Engineer: The surface this nanobody covers on the GTP-binding protein SAR1A combines a strand near the start of the chain with neighbouring helices and loops, much of it hydrophobic.

The target is: MKVDAVVYLVDSCDKERFAESKKELDALLSDEALTNVPFLILGNKIDISYAASEDKLRYSLGLTNFTTGKGKVNLADSNVRPLEVFMCSIVRKMGYGDGFKWLSQYIK

The starting nanobody is: QVQLQESGGGLVQAGGSLRLSCVASGRTSSIFASVWFRQAPGKERKFVAAIIGDGADYAESVKGRFTISRDNAKNTVHLQMNSLKPEDTAVYYCHSAFKRNGLMYWGKGTQVTVSS

Backbone model:
Amino acid sequence: MKVDAVVYLVDSCDKERFAESKKELDALLSDEALTNVPFLILGNKIDISYAASEDKLRYSLGLTNFTTGKGKVNLADSNVRPLEVFMCSIVRKMGYGDGFKWLSQYIK
Amino acid sequence: QVQLQESGGGLVQAGGSLRLSCVASGRTSSIFASVWFRQAPGKERKFVAAIIGDGADYAESVKGRFTISRDNAKNTVHLQMNSLKPEDTAVYYCHSAFKRNGLMYWGKGTQVTVSS
């Protein structure tokens, strides 16, 4: 398998699509080929004032109890798939670099 | 199946420049997101640069010296590396995703060696 991560981008302003995004993400999380790969969720458009907060996005996507910590976290003993949500703005070129920096600790 | 091929690495003196390329084969869709990581011998793989849509972000250690860009017509991502330092010596890995929300594939890496 040549896949080393899942990168999932969601528009944090488009709350009407959160249910669809959750459905797509659930399908990826249940895929047996992806059981051991890290998931990076990027909540885009934080440059817009009414964009959903990180907590609201986490809740709306069903990730409240799935995230594994943004720091340097050793998950070797836990059989827990690394998964986190990073808020970003592609237009302002901010936030997703931190997400990829987090991701790098789990890519081999 | 999708494969990524990096090229453009090599030996260069400090202060010099290299342009890395990452070409995708086995798919016809445009690259949505790409990331360059690098790994020095015995070290963990580290983030270098990412491009999503029109936006690029960089590790602080390369900001101002490296530029990531994308050519969607050729399914190719580039990393222009200027003002190279010995600390930039590493194998550089390209990772690309072809859908807005999806799987990220990786290449085999290309060696960059910067001599003083």

How do they meet?

Analyst: Numbering each chain sequentially, without an antibody scheme, CDR3 pairs with the backbone of target D4, A5 and V7. CDR1, CDR2 and the framework cover target L9, I90 and the helix bearing Y96 and F100. All structures and effects here come from computation, and none has been measured. Each mutant is built on and compared with the reference, the best design so far.

Engineer: Binder V35 touches target F100, while N101 lies against target Y8 and L9 and hydrogen-bonds to the L9 backbone. Is V35L/N101F favourable for binding?

Analyst: No, it is predicted to be strongly unfavourable. The mutant cannot be placed reliably on the target. Losing the hydrogen bond or adding bulk could be responsible, but neither mutation is isolated.

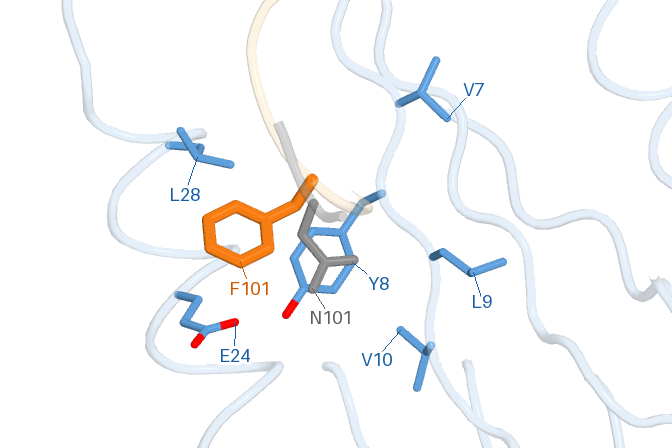
N101F is shown near target Y8 and L9, with the old side chain gray, the new one orange and target residues blue. The close-ups each come from a single predicted structure, whose polar contacts are dashed; a bond that most other predictions lack is treated as absent in the text.

Engineer: Binder F32, in CDR1, rests on target L9. What does F32L do to the interaction?

Analyst: Nothing notable; the modelled interaction holds and the reference stays. Leucine reaches target V7 as well as L9, suggesting that this patch does not require an aromatic ring.

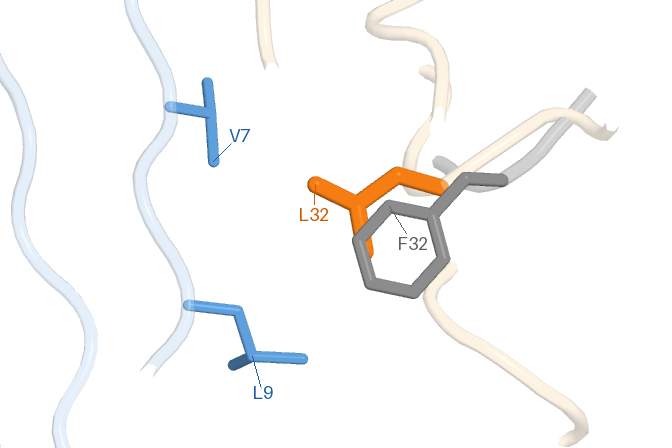
F32L is shown beside target V7 and L9.

Engineer: Binder I52, in CDR2, contacts target I90, Y96 and F100, and F32 meets target L9. Is F32V/I52L deleterious?

Analyst: Yes, it is predicted to be. V32 still touches target L9, but L52 loses target F100. A poorer hydrophobic fit is plausible at either position.

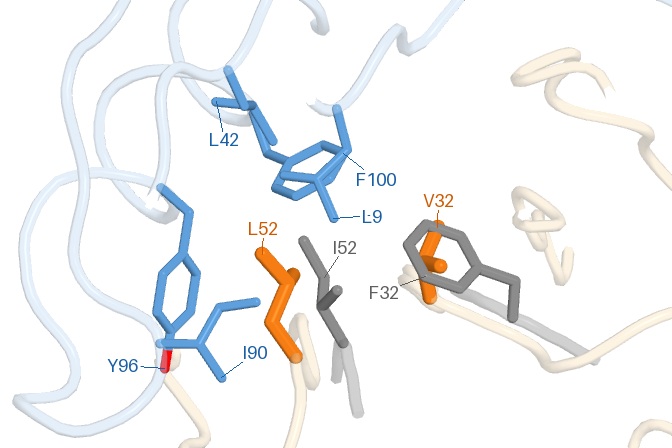
F32V/I52L is shown with target L9, I90, Y96 and F100.

Engineer: Binder G53, in CDR2, has no lasting contact. What is the expected outcome of G53D?

Analyst: Probably unchanged binding, so glycine stays. Aspartate reaches target I90, but a charged group presumably gains little against a hydrocarbon side chain.

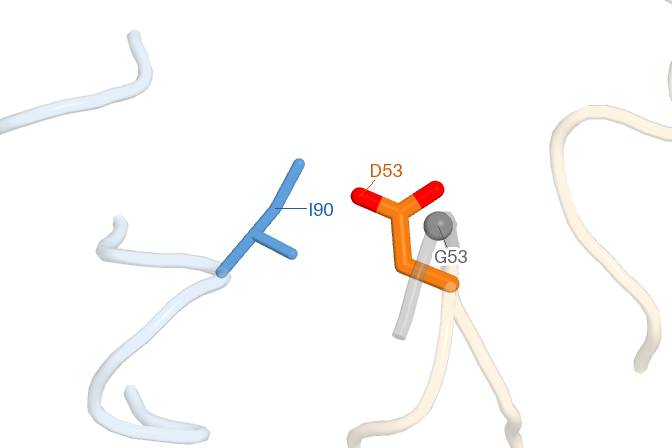
G53D is shown beside target I90.

Engineer: Binder V35 touches target F100, and the backbone of binder A56 hydrogen-bonds to target Y96. Would V35I/A56Y bind more strongly or more weakly?

Analyst: Neither; predicted binding is comparable, and the reference stands. Those contacts persist and Y56 adds target K93, while others disappear, including binder G55's hydrogen bond to target Y96. Gains and losses may cancel.

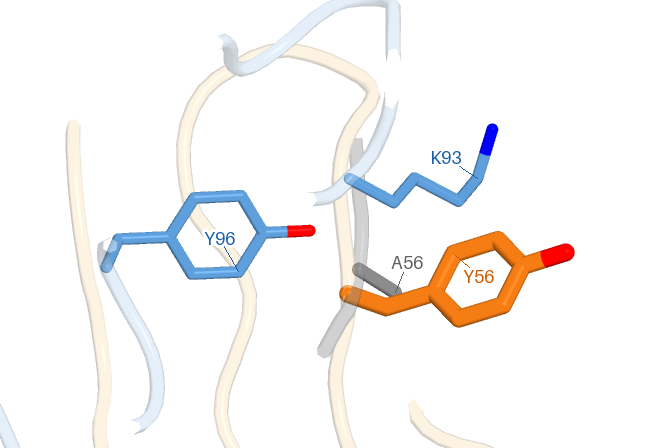
A56Y is shown with target K93 and Y96.

Engineer: Binder G102, in CDR3, pairs backbone to backbone with target V7. Is G102H a favourable change?

Analyst: Yes, it is predicted to be favourable, and this mutant becomes the reference. Histidine keeps the pairing and lies against target Y8 and L28, probably covering surface that glycine leaves bare.

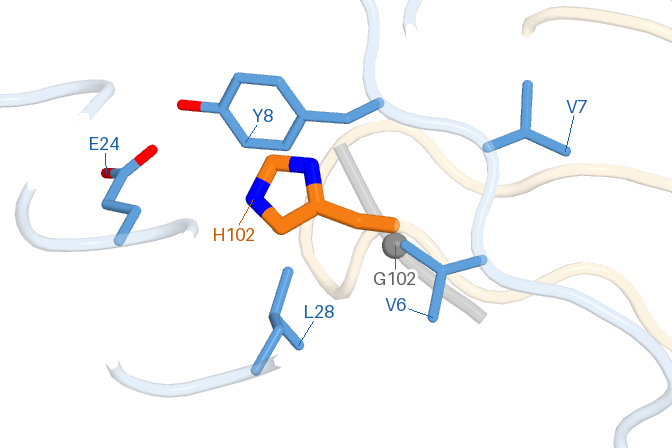
G102H is shown with target V7, Y8 and L28.

Engineer: Next door, binder L103 sits against target V3 and L34. What does L103Y do to the interaction?

Analyst: It loosens the modelled interaction. Tyrosine has the same partners, so contacts alone don't explain it; an aromatic ring may fit less comfortably there.

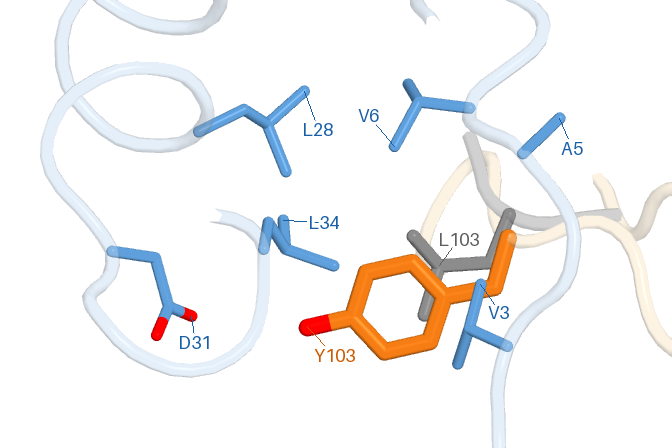
Binder L103Y is shown with target V3 and L34.

Engineer: In this reference, binder F32 touches target V7 and L9, and CDR2's A50 touches target F100. Is F32I/A50D deleterious?

Analyst: Yes, according to the prediction. I32 misses target V7, and D50 lies against target Y96 and F100. Burying a charge among aromatic rings is a likely cost, though the isoleucine may contribute.

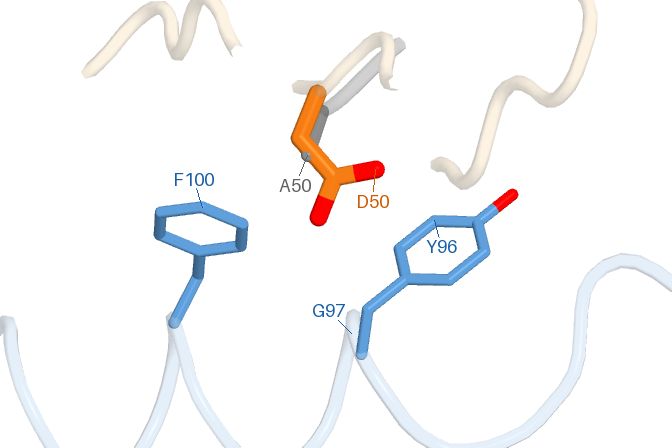
A50D is shown with target Y96, G97 and F100.

Engineer: In CDR2, D54 only grazes target K93, and A56 brushes target K93 and Y96. What should we expect from D54G/A56G?

Analyst: Improved binding is expected, and both mutations join the reference. The glycines make little contact themselves, but binder A50 now meets target Y96. Extra backbone freedom may let the loop settle, although neither mutation can take the credit alone.

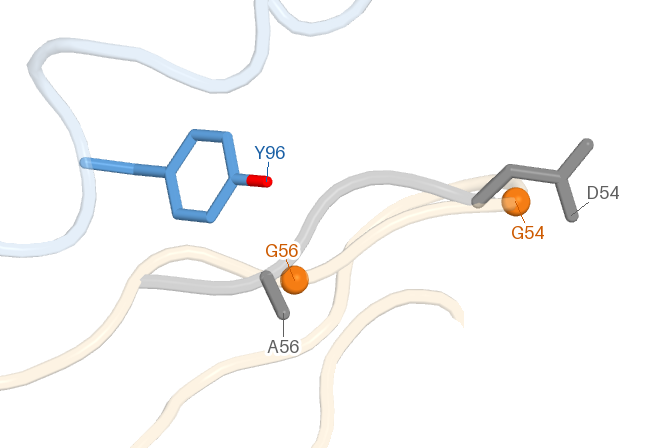
D54G/A56G is shown near target Y96.

Engineer: Binder D57 lies against target Y96 and G97, hydrogen-bonding to the G97 backbone, while CDR3's Y105 touches target V3. Would D57Y/Y105K be a stronger or weaker binder?

Analyst: Much weaker, by prediction. Y57 keeps its neighbours but loses the hydrogen bond. K105 trades target V3 for contact with M1 and a hydrogen bond to the K2 backbone. Either loss could matter.

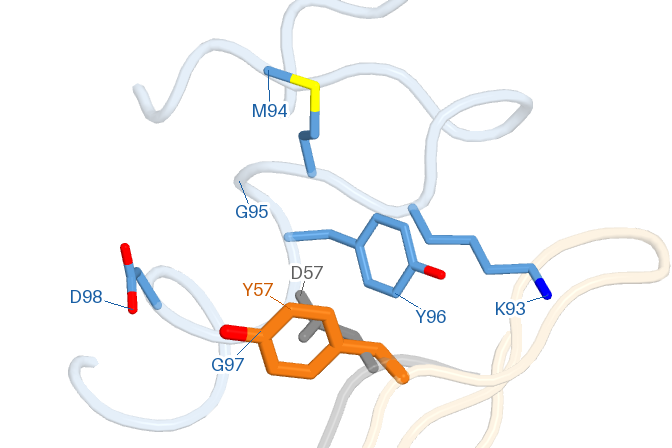
D57Y is shown with target G95, Y96 and G97.

Engineer: Binder K99, in CDR3, makes no consistent contact with the target. Is K99Y favourable?

Analyst: No, the computed effect is unfavourable. Tyrosine finds no regular partner either, so the contacts leave this unexplained.

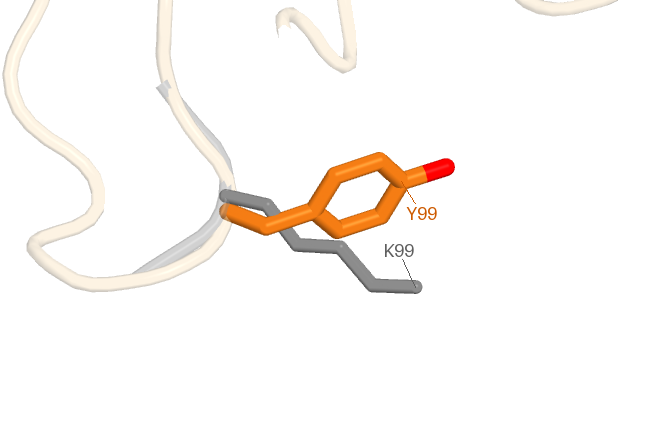
K99Y is shown with no target residue close enough to draw.

Engineer: Back at binder D57, with its hydrogen bond to target G97, what does D57T alone do?

Analyst: It is predicted to loosen the interaction. Threonine touches target Y96 but loses G97. Tyrosine forfeits that hydrogen bond too, which suggests aspartate suits the backbone amides exposed at the start of this helix.

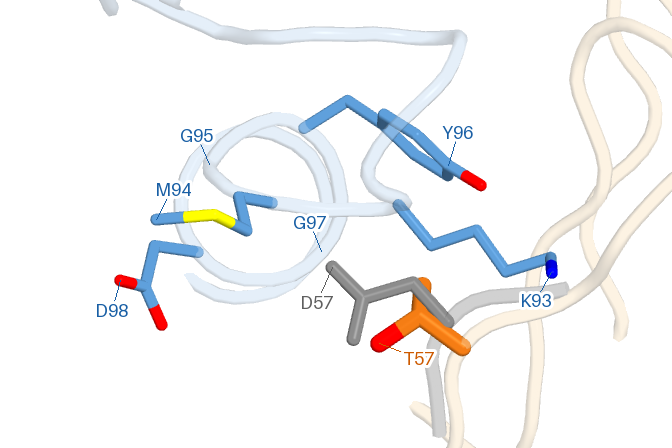
D57T is shown with target G95, Y96 and G97.

Engineer: Binder G56 only skims target K93 and Y96. Is G56D deleterious?

Analyst: Yes, in the model. Aspartate gains a salt bridge to target K93 and a backbone hydrogen bond to Y96, but binder A50 loses target Y96, and binder D57 loses its bond to target G97. The new contacts seem to come at the expense of the loop's wider fit.

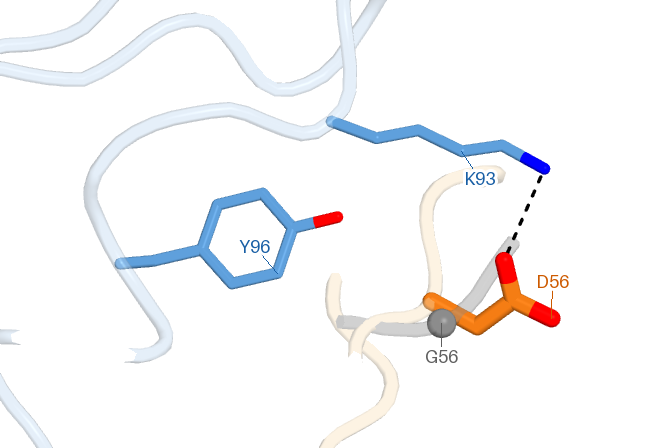
G56D is shown with target K93 and Y96.

Engineer: Binder G53 now lightly brushes target I90. What is the expected outcome of G53P?

Analyst: Greatly diminished binding is expected. Proline makes similarly faint contact, and framework F47 loses target G97. Since aspartate is tolerated here in the starting design, proline's backbone constraint is a likelier cause than simply having a side chain.

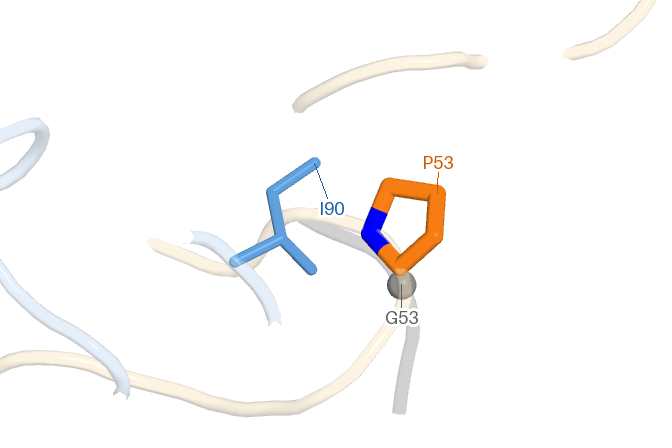
G53P is shown beside target I90.

Engineer: Binder F32 covers target V7 and L9, and I52 covers target I90 and Y96. Would you call F32Y/I52W stronger or weaker?

Analyst: Far weaker, as modelled. Y32 hydrogen-bonds to the target V7 backbone and W52 extends to target L9, L42 and F100, yet binder H102 loses target L28. The combined bulk may push CDR3 out of position.

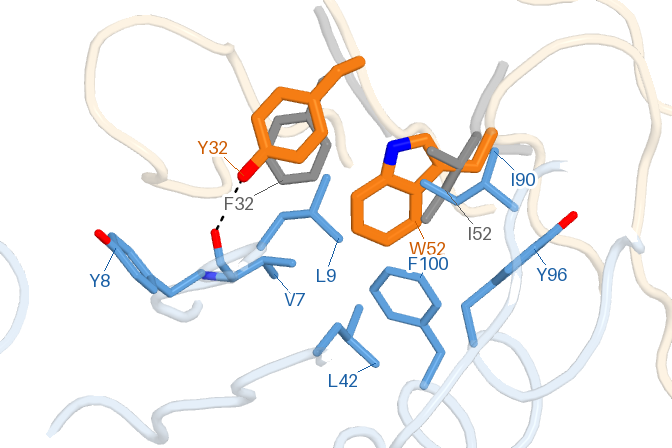
F32Y/I52W is shown with target V7, L9, L42, I90, Y96 and F100.

Engineer: Returning to binder G56 and its faint contact with target K93 and Y96, is G56R favourable?

Analyst: No, it is predicted to be unfavourable. Its backbone hydrogen-bonds to target Y96, but binder A50 loses Y96 and binder F37 loses target F100, both as with G56D. Similar losses with opposite charges point to loop shape more than electrostatics.

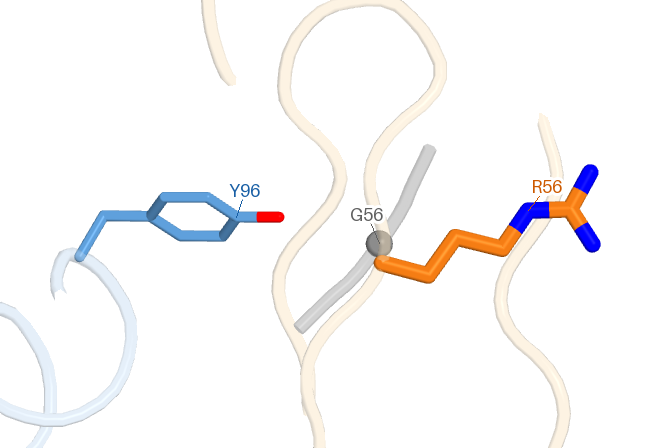
G56R is shown beside target Y96.

Engineer: Binder L103 touches target V3 and L34. Binder M104 pairs with the backbone of target D4 and A5, and also contacts V7 and the target's own L103. What does L103F/M104L do?

Analyst: It loosens the computed interaction. F103 adds target M1 and V6, while L104 keeps the pairing but loses target L103. The ring may fit poorly, as tyrosine seems to, or methionine's reach may be missed.

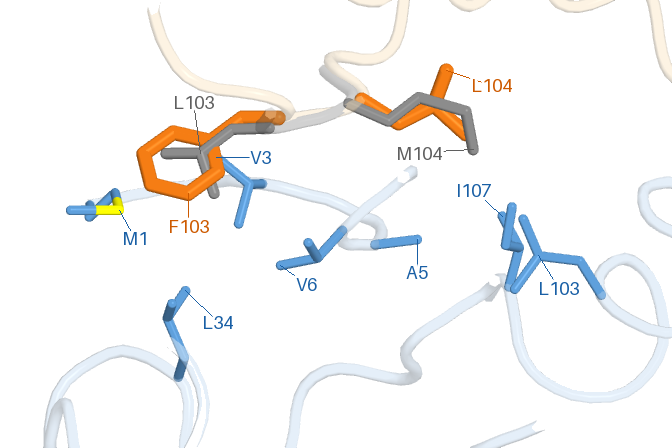
Binder L103F/M104L is shown with target V3, A5, V6, L34 and L103.

Engineer: Binder F32 still lies on target V7 and L9. Is F32L deleterious in the present reference?

Analyst: No, it is predicted to be advantageous, and it joins the reference. Leucine keeps those partners, and binder A33 gains target F100, perhaps because the smaller side chain lets CDR1 settle closer. The same mutation is neutral in the starting design, so its benefit appears to depend on the intervening changes.

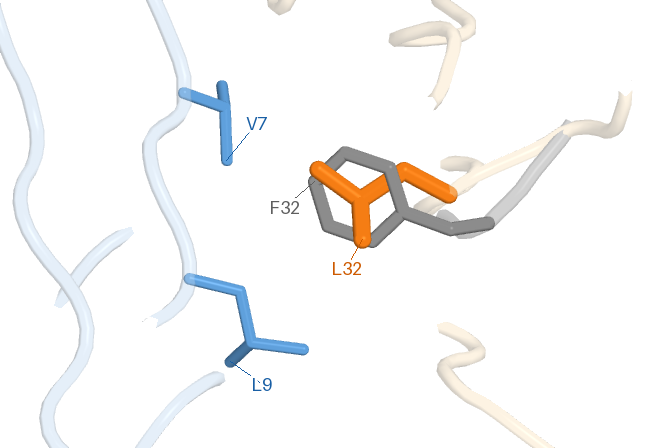
F32L is shown with target V7 and L9.

Engineer: Binder H102 pairs with target V7 and rests on target Y8 and L28. What do you expect from H102I?

Analyst: Sharply diminished binding is predicted. Isoleucine retains those contacts and adds target V6, while binder F37 loses target I107. That hardly explains so large a drop, though histidine's flat, polar ring may fit where a branched hydrocarbon does not.

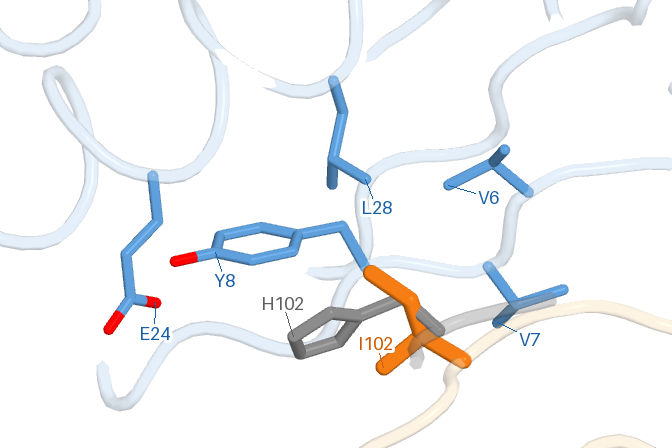
H102I is shown with target V6, V7, Y8, E24 and L28.

Engineer: Which design comes out best overall?

Analyst: The one carrying F32L/D54G/A56G/G102H, which is predicted to bind far better than the start and has a confidently modelled interface.

Its sequence is: QVQLQESGGGLVQAGGSLRLSCVASGRTSSILASVWFRQAPGKERKFVAAIIGGGGDYAESVKGRFTISRDNAKNTVHLQMNSLKPEDTAVYYCHSAFKRNHLMYWGKGTQVTVSS

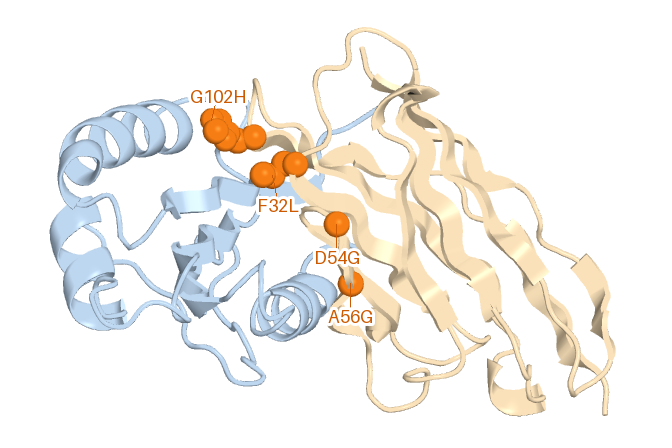
The whole final complex is shown with the target pale blue, the binder pale orange and side chains that differ from the start as orange spheres.

Engineer: So what does this target want from a binder?

Analyst: The predictions favour a CDR3 that pairs with the target strand through binder positions 102 and 104. Histidine at 102 covers target Y8 and L28, and leucine at 103 meets target V3 and L34. Binder M104 and Y105 add packing, though neither is varied alone.

On the adjoining surface, they favour modest hydrophobic side chains: binder L32 on target V7 and L9, and binder V35, A50 and I52 across target F100, Y96 and I90. Framework F37 and F47 cover more of the helix. CDR2 fares best with glycines at 54 and 56, and aspartate at 57 bonding to the target backbone.

They disfavour proline at binder position 53, charged side chains at 56, threonine at 57, isoleucine at 102 and tyrosine at 99 or 103. Paired mutations also cast doubt on charge at 50 and extra bulk at 32, 52 and 101. Added contacts often accompany weaker predicted binding here, so a new contact is most promising when the surrounding fit survives.